# Nanobody mutations against UPF0235 protein F1847_02835

The target is UPF0235 protein F1847_02835 from Thermodesulfobacterium.

Target sequence: MVLEVKVHPEKKKDRVLGYKLPNFLEVELRAKPQNNQANEALKQLLSTIFKISEGQIKIIKGKTQPKKLVNLEGLDQSQFEVYIKKFLKKE

Starting nanobody, numbered sequentially along the chain: QVQLVESGGGLVQAGGSLRLSCAASGRGFSDYTMGWFRQAPGKEREFVAAISLSGSRTYYADSVKGRFTISRDNAKNTVYLQMNSLKPEDTAVYYCAASYWYYGPIPRDWAAYWGQGTQVTVSS

Modelled complex:
């Protein structure tokens, strides 16, 4: 599936701030935006949330922009909702 | 998907206290971050307080820190705002909100559901 992600780099923690159905996620990352660091940290966070490998995660558009389009290979809409809700209920 | 009804507003003297309640109906109350916003005449609706799904985390606007306390009872599908040491500048319509925003103060555009509001008036 394709996910729209808004990224806030140079924050204190890698975390999910919120989500909107069907396919929007807003996150903050510790990583800096330069030298692909934020994009690599984003892939690591998404891999942790959705239990897929980083090789299944491709940034399709917005590699240098805060709003990105990301393909999650092997994930569908129902799996997105299940995984994101489960991740966010951890306090 | 959730309906919100506020109560407990009224007229109070400066230095007084009020407790607002927000009753939620519908499904999934425990899945929402809950918050309070307020709107004074001629001003934009502003964030007041938010509480996490379990109640373990709370967030407050600087103008109300130490005076207001947000709480929730998930068994009763209710969120509360205890307002102490009220000032005339706290006069506003207070709105309950439910959100899919899970960390920090709730941005206004992330409030998915709103109540109709309850008037709080603080006289000097």
């Amino acid at each position: 599936m394709v996910l729209e992600v808004k990224v806030h780099p140079e924050k204190k923690k890698d975390r999910v701030l919120g989500y909107k159905l069907p396919n929007f996620l807003e996150v903050e990352l510790r990583a800096k935006p330069q030298n692909n660091q934020a994009n690599e940290a984003l892939k690591q966070l998404l891999s942790t949330i959705f239990k897929i490998s980083e090789g299944q995660i491709k940034i399709i558009k917005g590699k240098t922009q805060p709003k990105k389009l990301v393909n999650l290979e092997g994930l569908d809409q129902s799996q997105f909702e299940v995984y994101i809700k489960k991740f966010l209920k951890k306090e | 998907q959730v309906q919100l009804v506020e109560s407990g507003g009224g007229l109070v003297q400066a230095g007084g206290s009020l407790r607002l309640s927000c009753a939620a109906s519908g499904r999934g109350f425990s899945d929402y971050t809950m918050g309070w916003f307020r709107q004074a005449p001629g001003k934009e609706r502003e964030f007041v307080a938010a509480i996490s799904l379990s109640g373990s985390r709370t967030y407050y606007a600087d103008s109300v820190k130490g005076r207001f306390t947000i709480s929730r009872d998930n068994a009763k599908n209710t969120v509360y705002l205890q307002m102490n040491s009220l000032k005339p500048e706290d006069t506003a319509v207070y709105y309950c909100a439910a959100s899919y925003w899970y960390y920090g103060p709730i941005p206004r555009d992330w409030a998915a559901y709103w109540g109709q509001g309850t008037q709080v008036t603080v006289s000097s």

All structures and binding outcomes here are computed predictions, and none has been checked by experiment.

## CDR3 and the target strand from V16 to K20

Trial 1 combined Y100→E/Y102→F/Y103→V in CDR3 and was expected to reduce affinity sharply. In the starting design, binder Y100 and Y102 made backbone hydrogen bonds to target Y19 and L17, respectively. Y100 also lay against target Y19, Y102 against G18, Y19 and L88, and Y103 against R15 and L17. The variant could not be placed reliably on the target, so the loss could not be traced to any one mutation. The starting design remained the parent, the best design so far on which each trial is built.

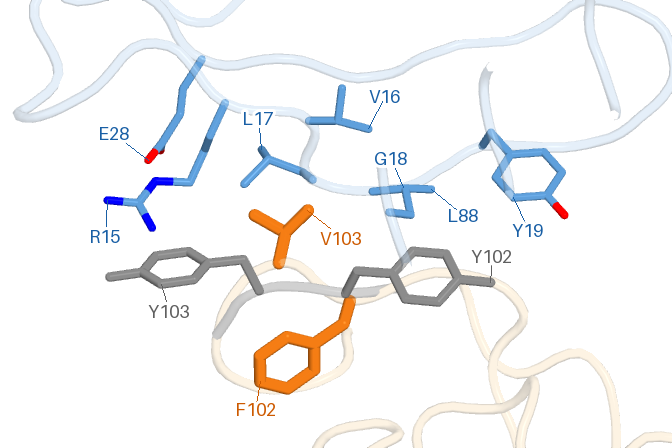
Y102→F and Y103→V near target R15, L17, Y19 and L88, with the variant laid onto the earlier pose (old side chains gray, new ones orange, target residues blue). Here and below, any dashes link polar atoms that lie close in one sampled model; a bond that most other predictions lack is treated as absent in the text.

Trial 2 made Y103→G alone, which was expected to enhance affinity. The ring's contacts with target R15 and L17 gave way to a hydrogen bond between the G103 backbone and that of L17. Binder Y102 now also touched target L17, and D31 in CDR1 gained a salt bridge to target K85. Glycine's small size and flexibility probably let the loop settle closer to the strand. This variant became the parent.

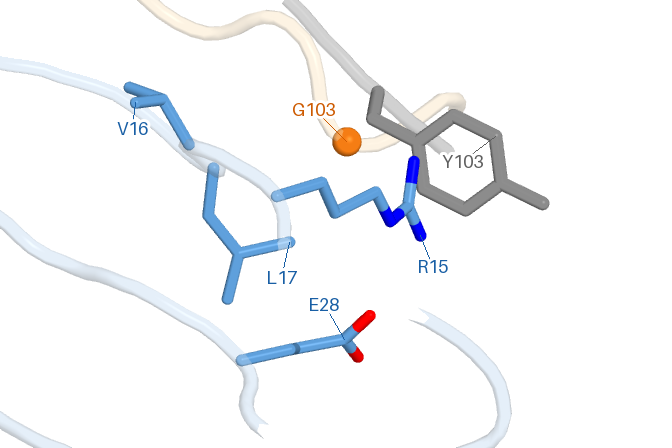
Y103→G beside target R15, V16, L17 and E28.

In trial 3, Y100→G/Y102→M/W110→F was expected to enhance affinity by a wide margin. Binder G100 kept the backbone bond to target Y19 without a ring to stack there. M102 kept the backbone bond to target L17 and contact with L17 and L88, while giving up G18 and Y19. F110 still covered target G18, Y19, K20 and F24, though no longer E26.

CDR1 changed its contacts too. Binder S30 gained a hydrogen bond to target K89, and Y32 both hydrogen-bonded to and rested against K85, while D31 lost its salt bridge to that lysine. A slimmer CDR3 may have let CDR1 sit better on the target helix, but the credit belonged to the set as a whole. All three mutations were carried forward into the new parent.

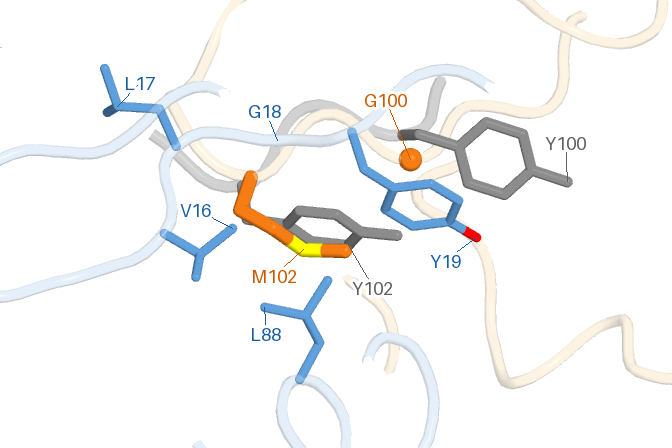
Y102→M and Y100→G with target L17, G18, Y19 and L88.

## CDR3 around target Y19 and K20

Trial 4, D109→S, was expected to leave affinity about the same. Binder D109 had formed a salt bridge with target K20, which the short, neutral serine only grazed. The charge pair apparently added little, as often happens when water competes for both partners. The parent was kept.

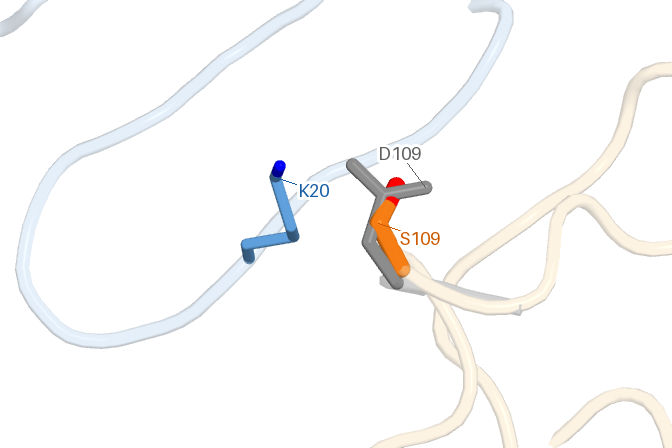
D109→S next to target K20.

Trial 5 tested G100→E/D109→S/F110→Y, and the expected result was reduced affinity. The nanobody adopted a different pose. E100 lost the backbone bond to target Y19 and only brushed Y19, K20 and L21, while S109 had no lasting contact. Y110 hydrogen-bonded to target E26 in place of the phenylalanine's broad contact with G18, Y19, K20 and F24. Since D109→S alone had been neutral, positions 100 and 110 were the likelier causes, though this trial could not separate them. None of the mutations was kept.

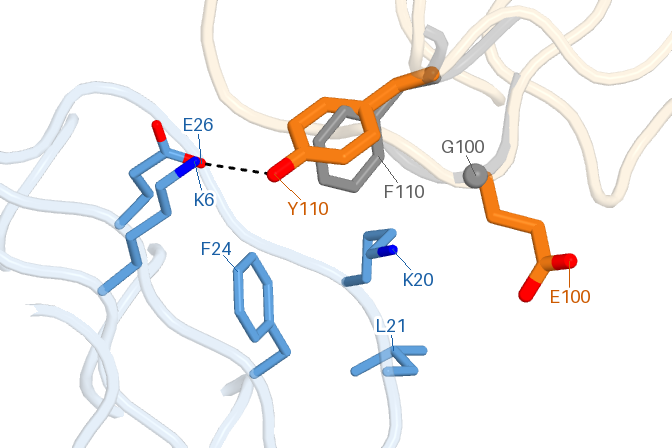
F110→Y and G100→E near target K20, L21, F24 and E26, with the old binder laid onto the new pose.

With G100→D in trial 6, affinity was expected to fall steeply. The backbone bond to target Y19 disappeared, and the aspartate lay against target K20 in an altered pose. Backbone pairing requires a close approach, and this spot probably had little room for a side chain, particularly a charged one that prefers to stay hydrated. G100 stayed.

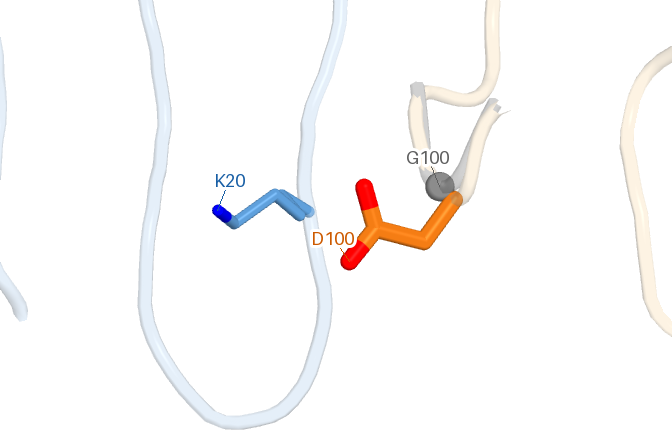
G100→D by target K20, with the old binder laid onto the new pose.

Trial 7 introduced F110→E and was expected to reduce affinity greatly. The glutamate touched target K20 and formed a salt bridge with it, but the ring's contacts with G18, Y19 and F24 were lost and the pose changed. A charge pair seemed a poor substitute for a flat, nonpolar side chain covering this patch, and F110 was retained.

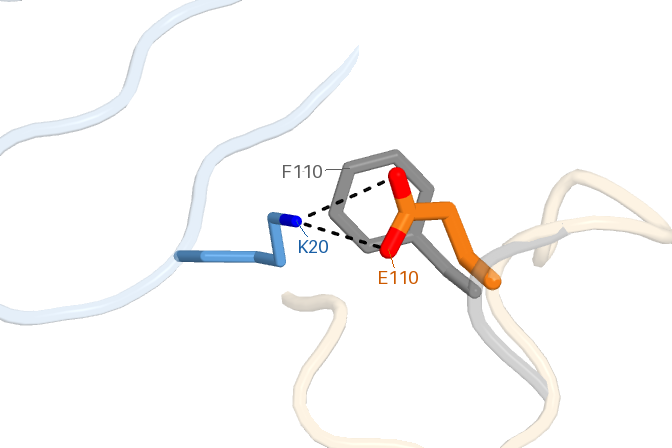
F110→E and target K20, with the old binder laid onto the new pose.

For D109→Y in trial 8, a large reduction in affinity was expected. The salt bridge was replaced by a hydrogen bond to target K20 involving the backbone and another to target E26. Meanwhile, binder Y32 stopped resting against target K85. Serine had shown that the salt bridge was dispensable, so the likelier problem was the bulky ring disturbing the fit elsewhere. The parent was unchanged.

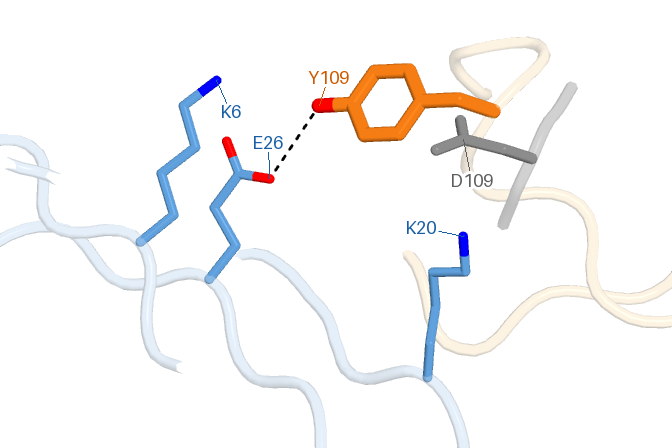
D109→Y among target K6, K20 and E26.

## CDR1 and CDR3 across the target helix and strands

Trial 9 brought together S30→V/Y32→W/W101→G, which was expected to reduce affinity substantially. In the parent, S30 hydrogen-bonded to target K89, Y32 engaged target K85, and W101 lay over target L17 and E26. The mutations removed the hydroxyls at 30 and 32 and the whole ring system at 101, and no dependable pose emerged. Any of these changes could have been responsible, and all were discarded.

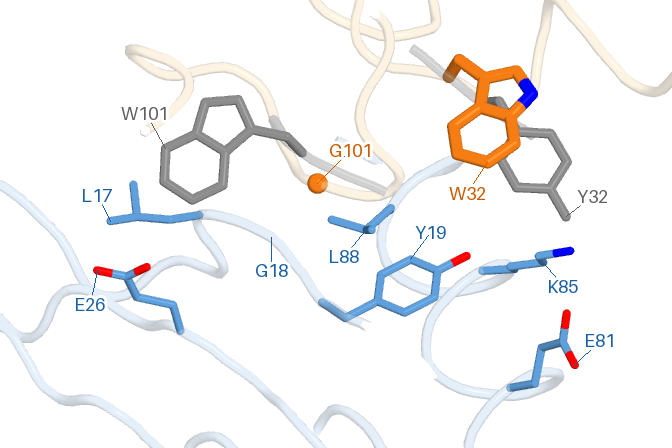
W101→G and Y32→W near target L17, E26, K85 and L88.

In trial 10, G100→Y/M102→A/G103→Y was expected to reduce affinity markedly. Binder Y100 kept the backbone bond to target Y19 and added ring contacts with Y19 and L21. A102 kept its backbone bond but was too short to pack against target L17 and L88. Y103 traded its backbone bond for contact with target R15 and L17 and a hydrogen bond to E91, and binder W101 picked up target G18.

In CDR1, S30 lost its hydrogen bond to target K89, Y32 lost its hydrogen bond to K85, and D31 no longer lay against K85. The added ring contacts apparently did not make up for the combined losses, so the parent stood.

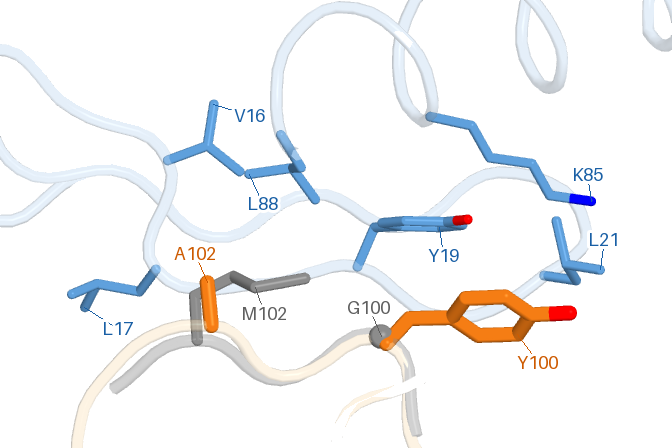
G100→Y and M102→A with target L17, Y19, L21, K85 and L88.

Trial 11 made S30→D in CDR1, with no real change in affinity expected. The hydrogen bond to target K89 became a salt bridge. Either polar side chain seemed able to partner this lysine, and the extra charge brought no clear benefit. Serine was kept.

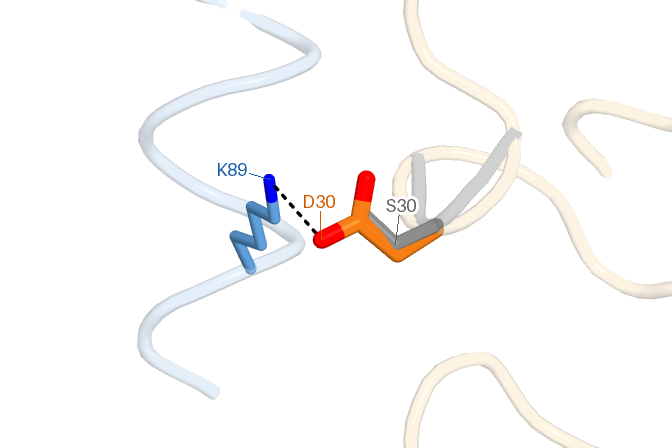
S30→D beside target K89.

After D109→E in trial 12, affinity was expected to stay much as it was. Although it preserved the charge, the longer glutamate made only marginal contact with target K20. Like the serine variant, it suggested that little depended on this salt bridge. The parent kept D109.

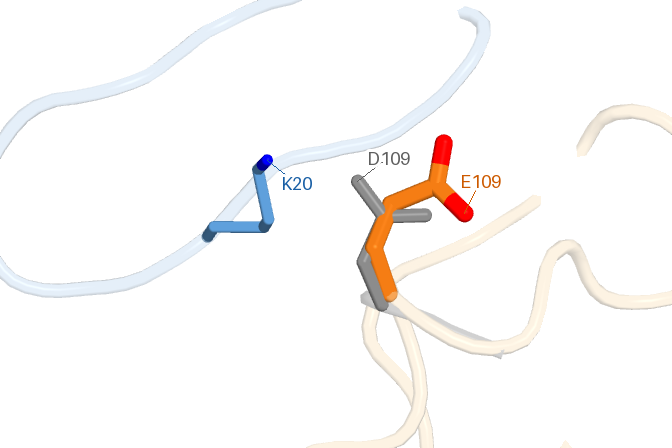
D109→E beside target K20.

Trial 13 tested G100→Y on its own, and it was expected to reduce affinity severely. The backbone bond to target Y19 survived, and the ring touched target Y19, L21 and K85. Yet the same CDR1 contacts vanished as in trial 10: S30 with target K89, D31 with K85, and the Y32 hydrogen bond to K85. This mutation was therefore enough to cause those losses, probably because the ring crowded the space beside K85 that CDR1 needed. It also suggested that Y100→G had contributed to the gain in trial 3. Glycine remained in place.

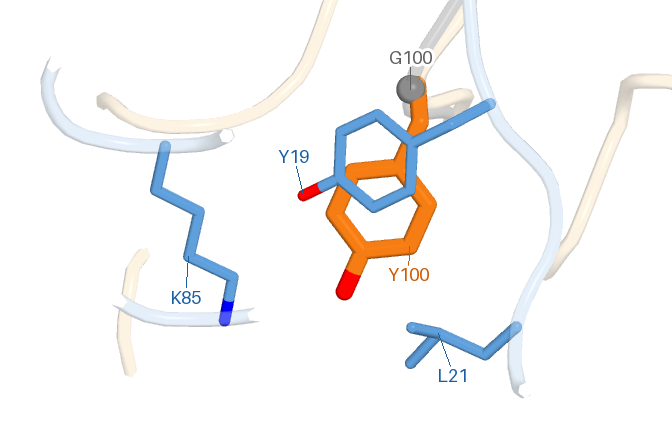
G100→Y with target Y19, L21 and K85.

Trial 14, G100→P, was expected to bring a major reduction in affinity. The backbone bond to target Y19 was lost, and the proline sat against target K20 in a different pose. Proline has no amide hydrogen to donate and restricts the backbone, either of which could have prevented pairing with the strand. It was not adopted.

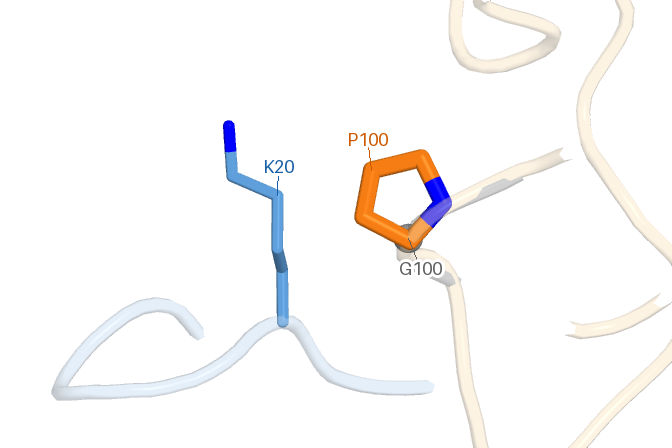
G100→P near target K20, with the old binder laid onto the new pose.

Trial 15 made M102→R, for which affinity was expected to drop a long way. Methionine had paired with the backbone of target L17 and nestled against L17 and L88. Arginine instead made its backbone bond and its packing contact with target Y19, and L53 in the binder's CDR2 lost touch with target K89. A charged side chain was probably unsuited to the site between the leucines, prompting the loop to slip along the strand. M102 stayed in the parent.

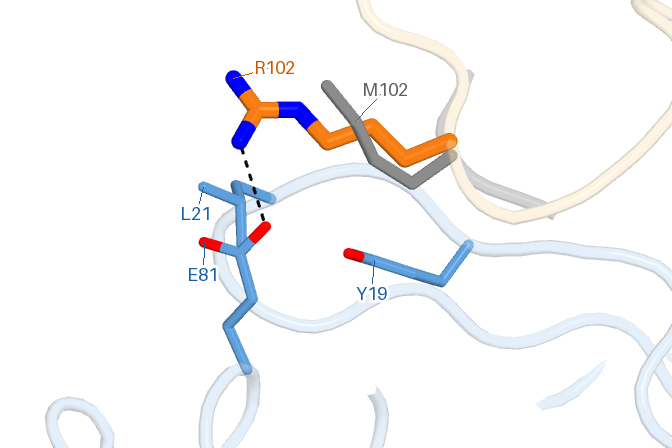
M102→R near target Y19, L21 and E81, with the old binder laid onto the new pose.

In trial 16, Y32→G was expected to reduce affinity heavily. It removed the side chain that had both hydrogen-bonded to target K85 and lain against it, and the complex could no longer be modelled with confidence. Tyrosine probably suited this lysine because its ring could meet the aliphatic stem while its hydroxyl supplied a polar partner. It may also have supported the shape of CDR1. Y32 was retained.

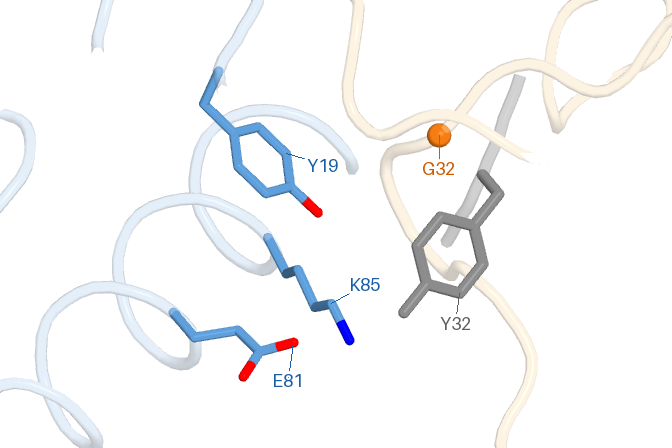
Y32→G near target Y19, E81 and K85, with the variant laid onto the earlier pose.

Trial 17 made M102→I, which was expected to enhance affinity. Isoleucine kept the backbone bond to target L17 and the contacts with L17 and L88, and it also reached V16 and E91. Elsewhere, binder L53 gained contact with target L88, and F110 with target E26. The branched side chain probably filled the nonpolar site more snugly, and isoleucine's preference for an extended backbone may have helped the pairing. This mutation was kept.

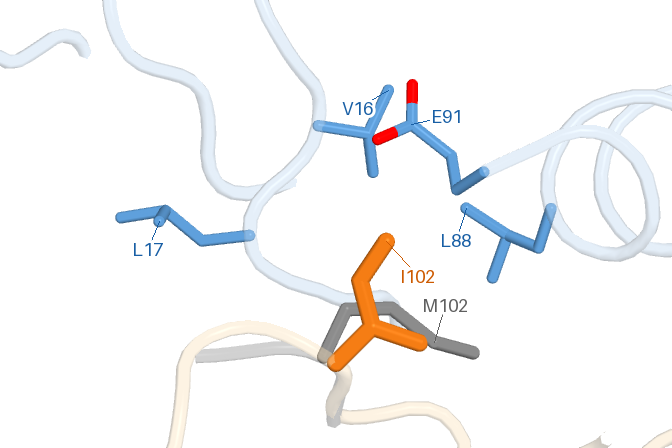
M102→I with target V16, L17, L88 and E91.

## The resulting complex

The best design overall came from trial 17 and carried Y100→G/Y102→I/Y103→G/W110→F relative to the start. Its interface was modelled with confidence, and its affinity was expected to be greatly enhanced over that of the starting nanobody.

Final sequence: QVQLVESGGGLVQAGGSLRLSCAASGRGFSDYTMGWFRQAPGKEREFVAAISLSGSRTYYADSVKGRFTISRDNAKNTVYLQMNSLKPEDTAVYYCAASGWIGGPIPRDFAAYWGQGTQVTVSS

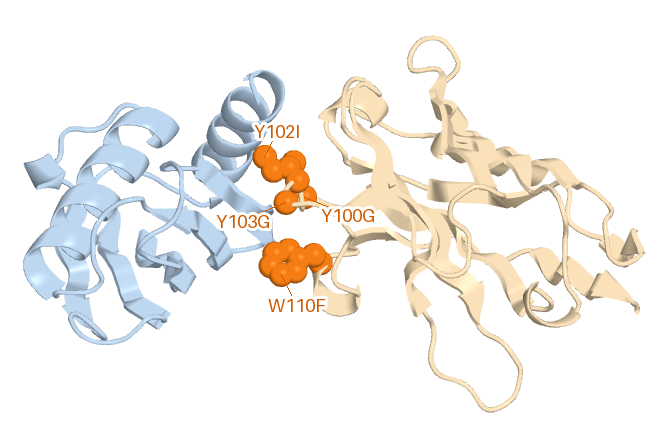
The whole final complex, with the target pale blue, the binder pale orange and the side chains that differ from the start shown as orange spheres.

## What this target wants from a binder

The predictions favor a CDR3 that lies close against the target strand, with the backbone of binder position 100 bonded to target Y19 and those of 102 and 103 to L17. Glycine did best at both 100 and 103. At 100, aspartate and proline lost the pairing, while tyrosine kept it at the expense of CDR1 contacts. At 102, the predictions favor an aliphatic side chain against target L17 and L88, with isoleucine ahead of methionine, and they disfavor arginine.

They also favor a nonpolar ring at binder position 110 over target G18, Y19, K20 and F24, where glutamate fared badly. Binder W101 covered target L17 and E26, although its role was never tested alone.

On the target helix, the predictions favor keeping binder Y32 against K85, supported by D31 at K85 and K89 and by L53 at L88 and K89. Position 30 accepted serine or aspartate, and position 109 accepted aspartate, glutamate or serine but not bulky tyrosine. Making or losing a salt bridge to a target lysine mattered little at those two positions, so the predictions argue against giving up backbone pairing or nonpolar packing to gain one.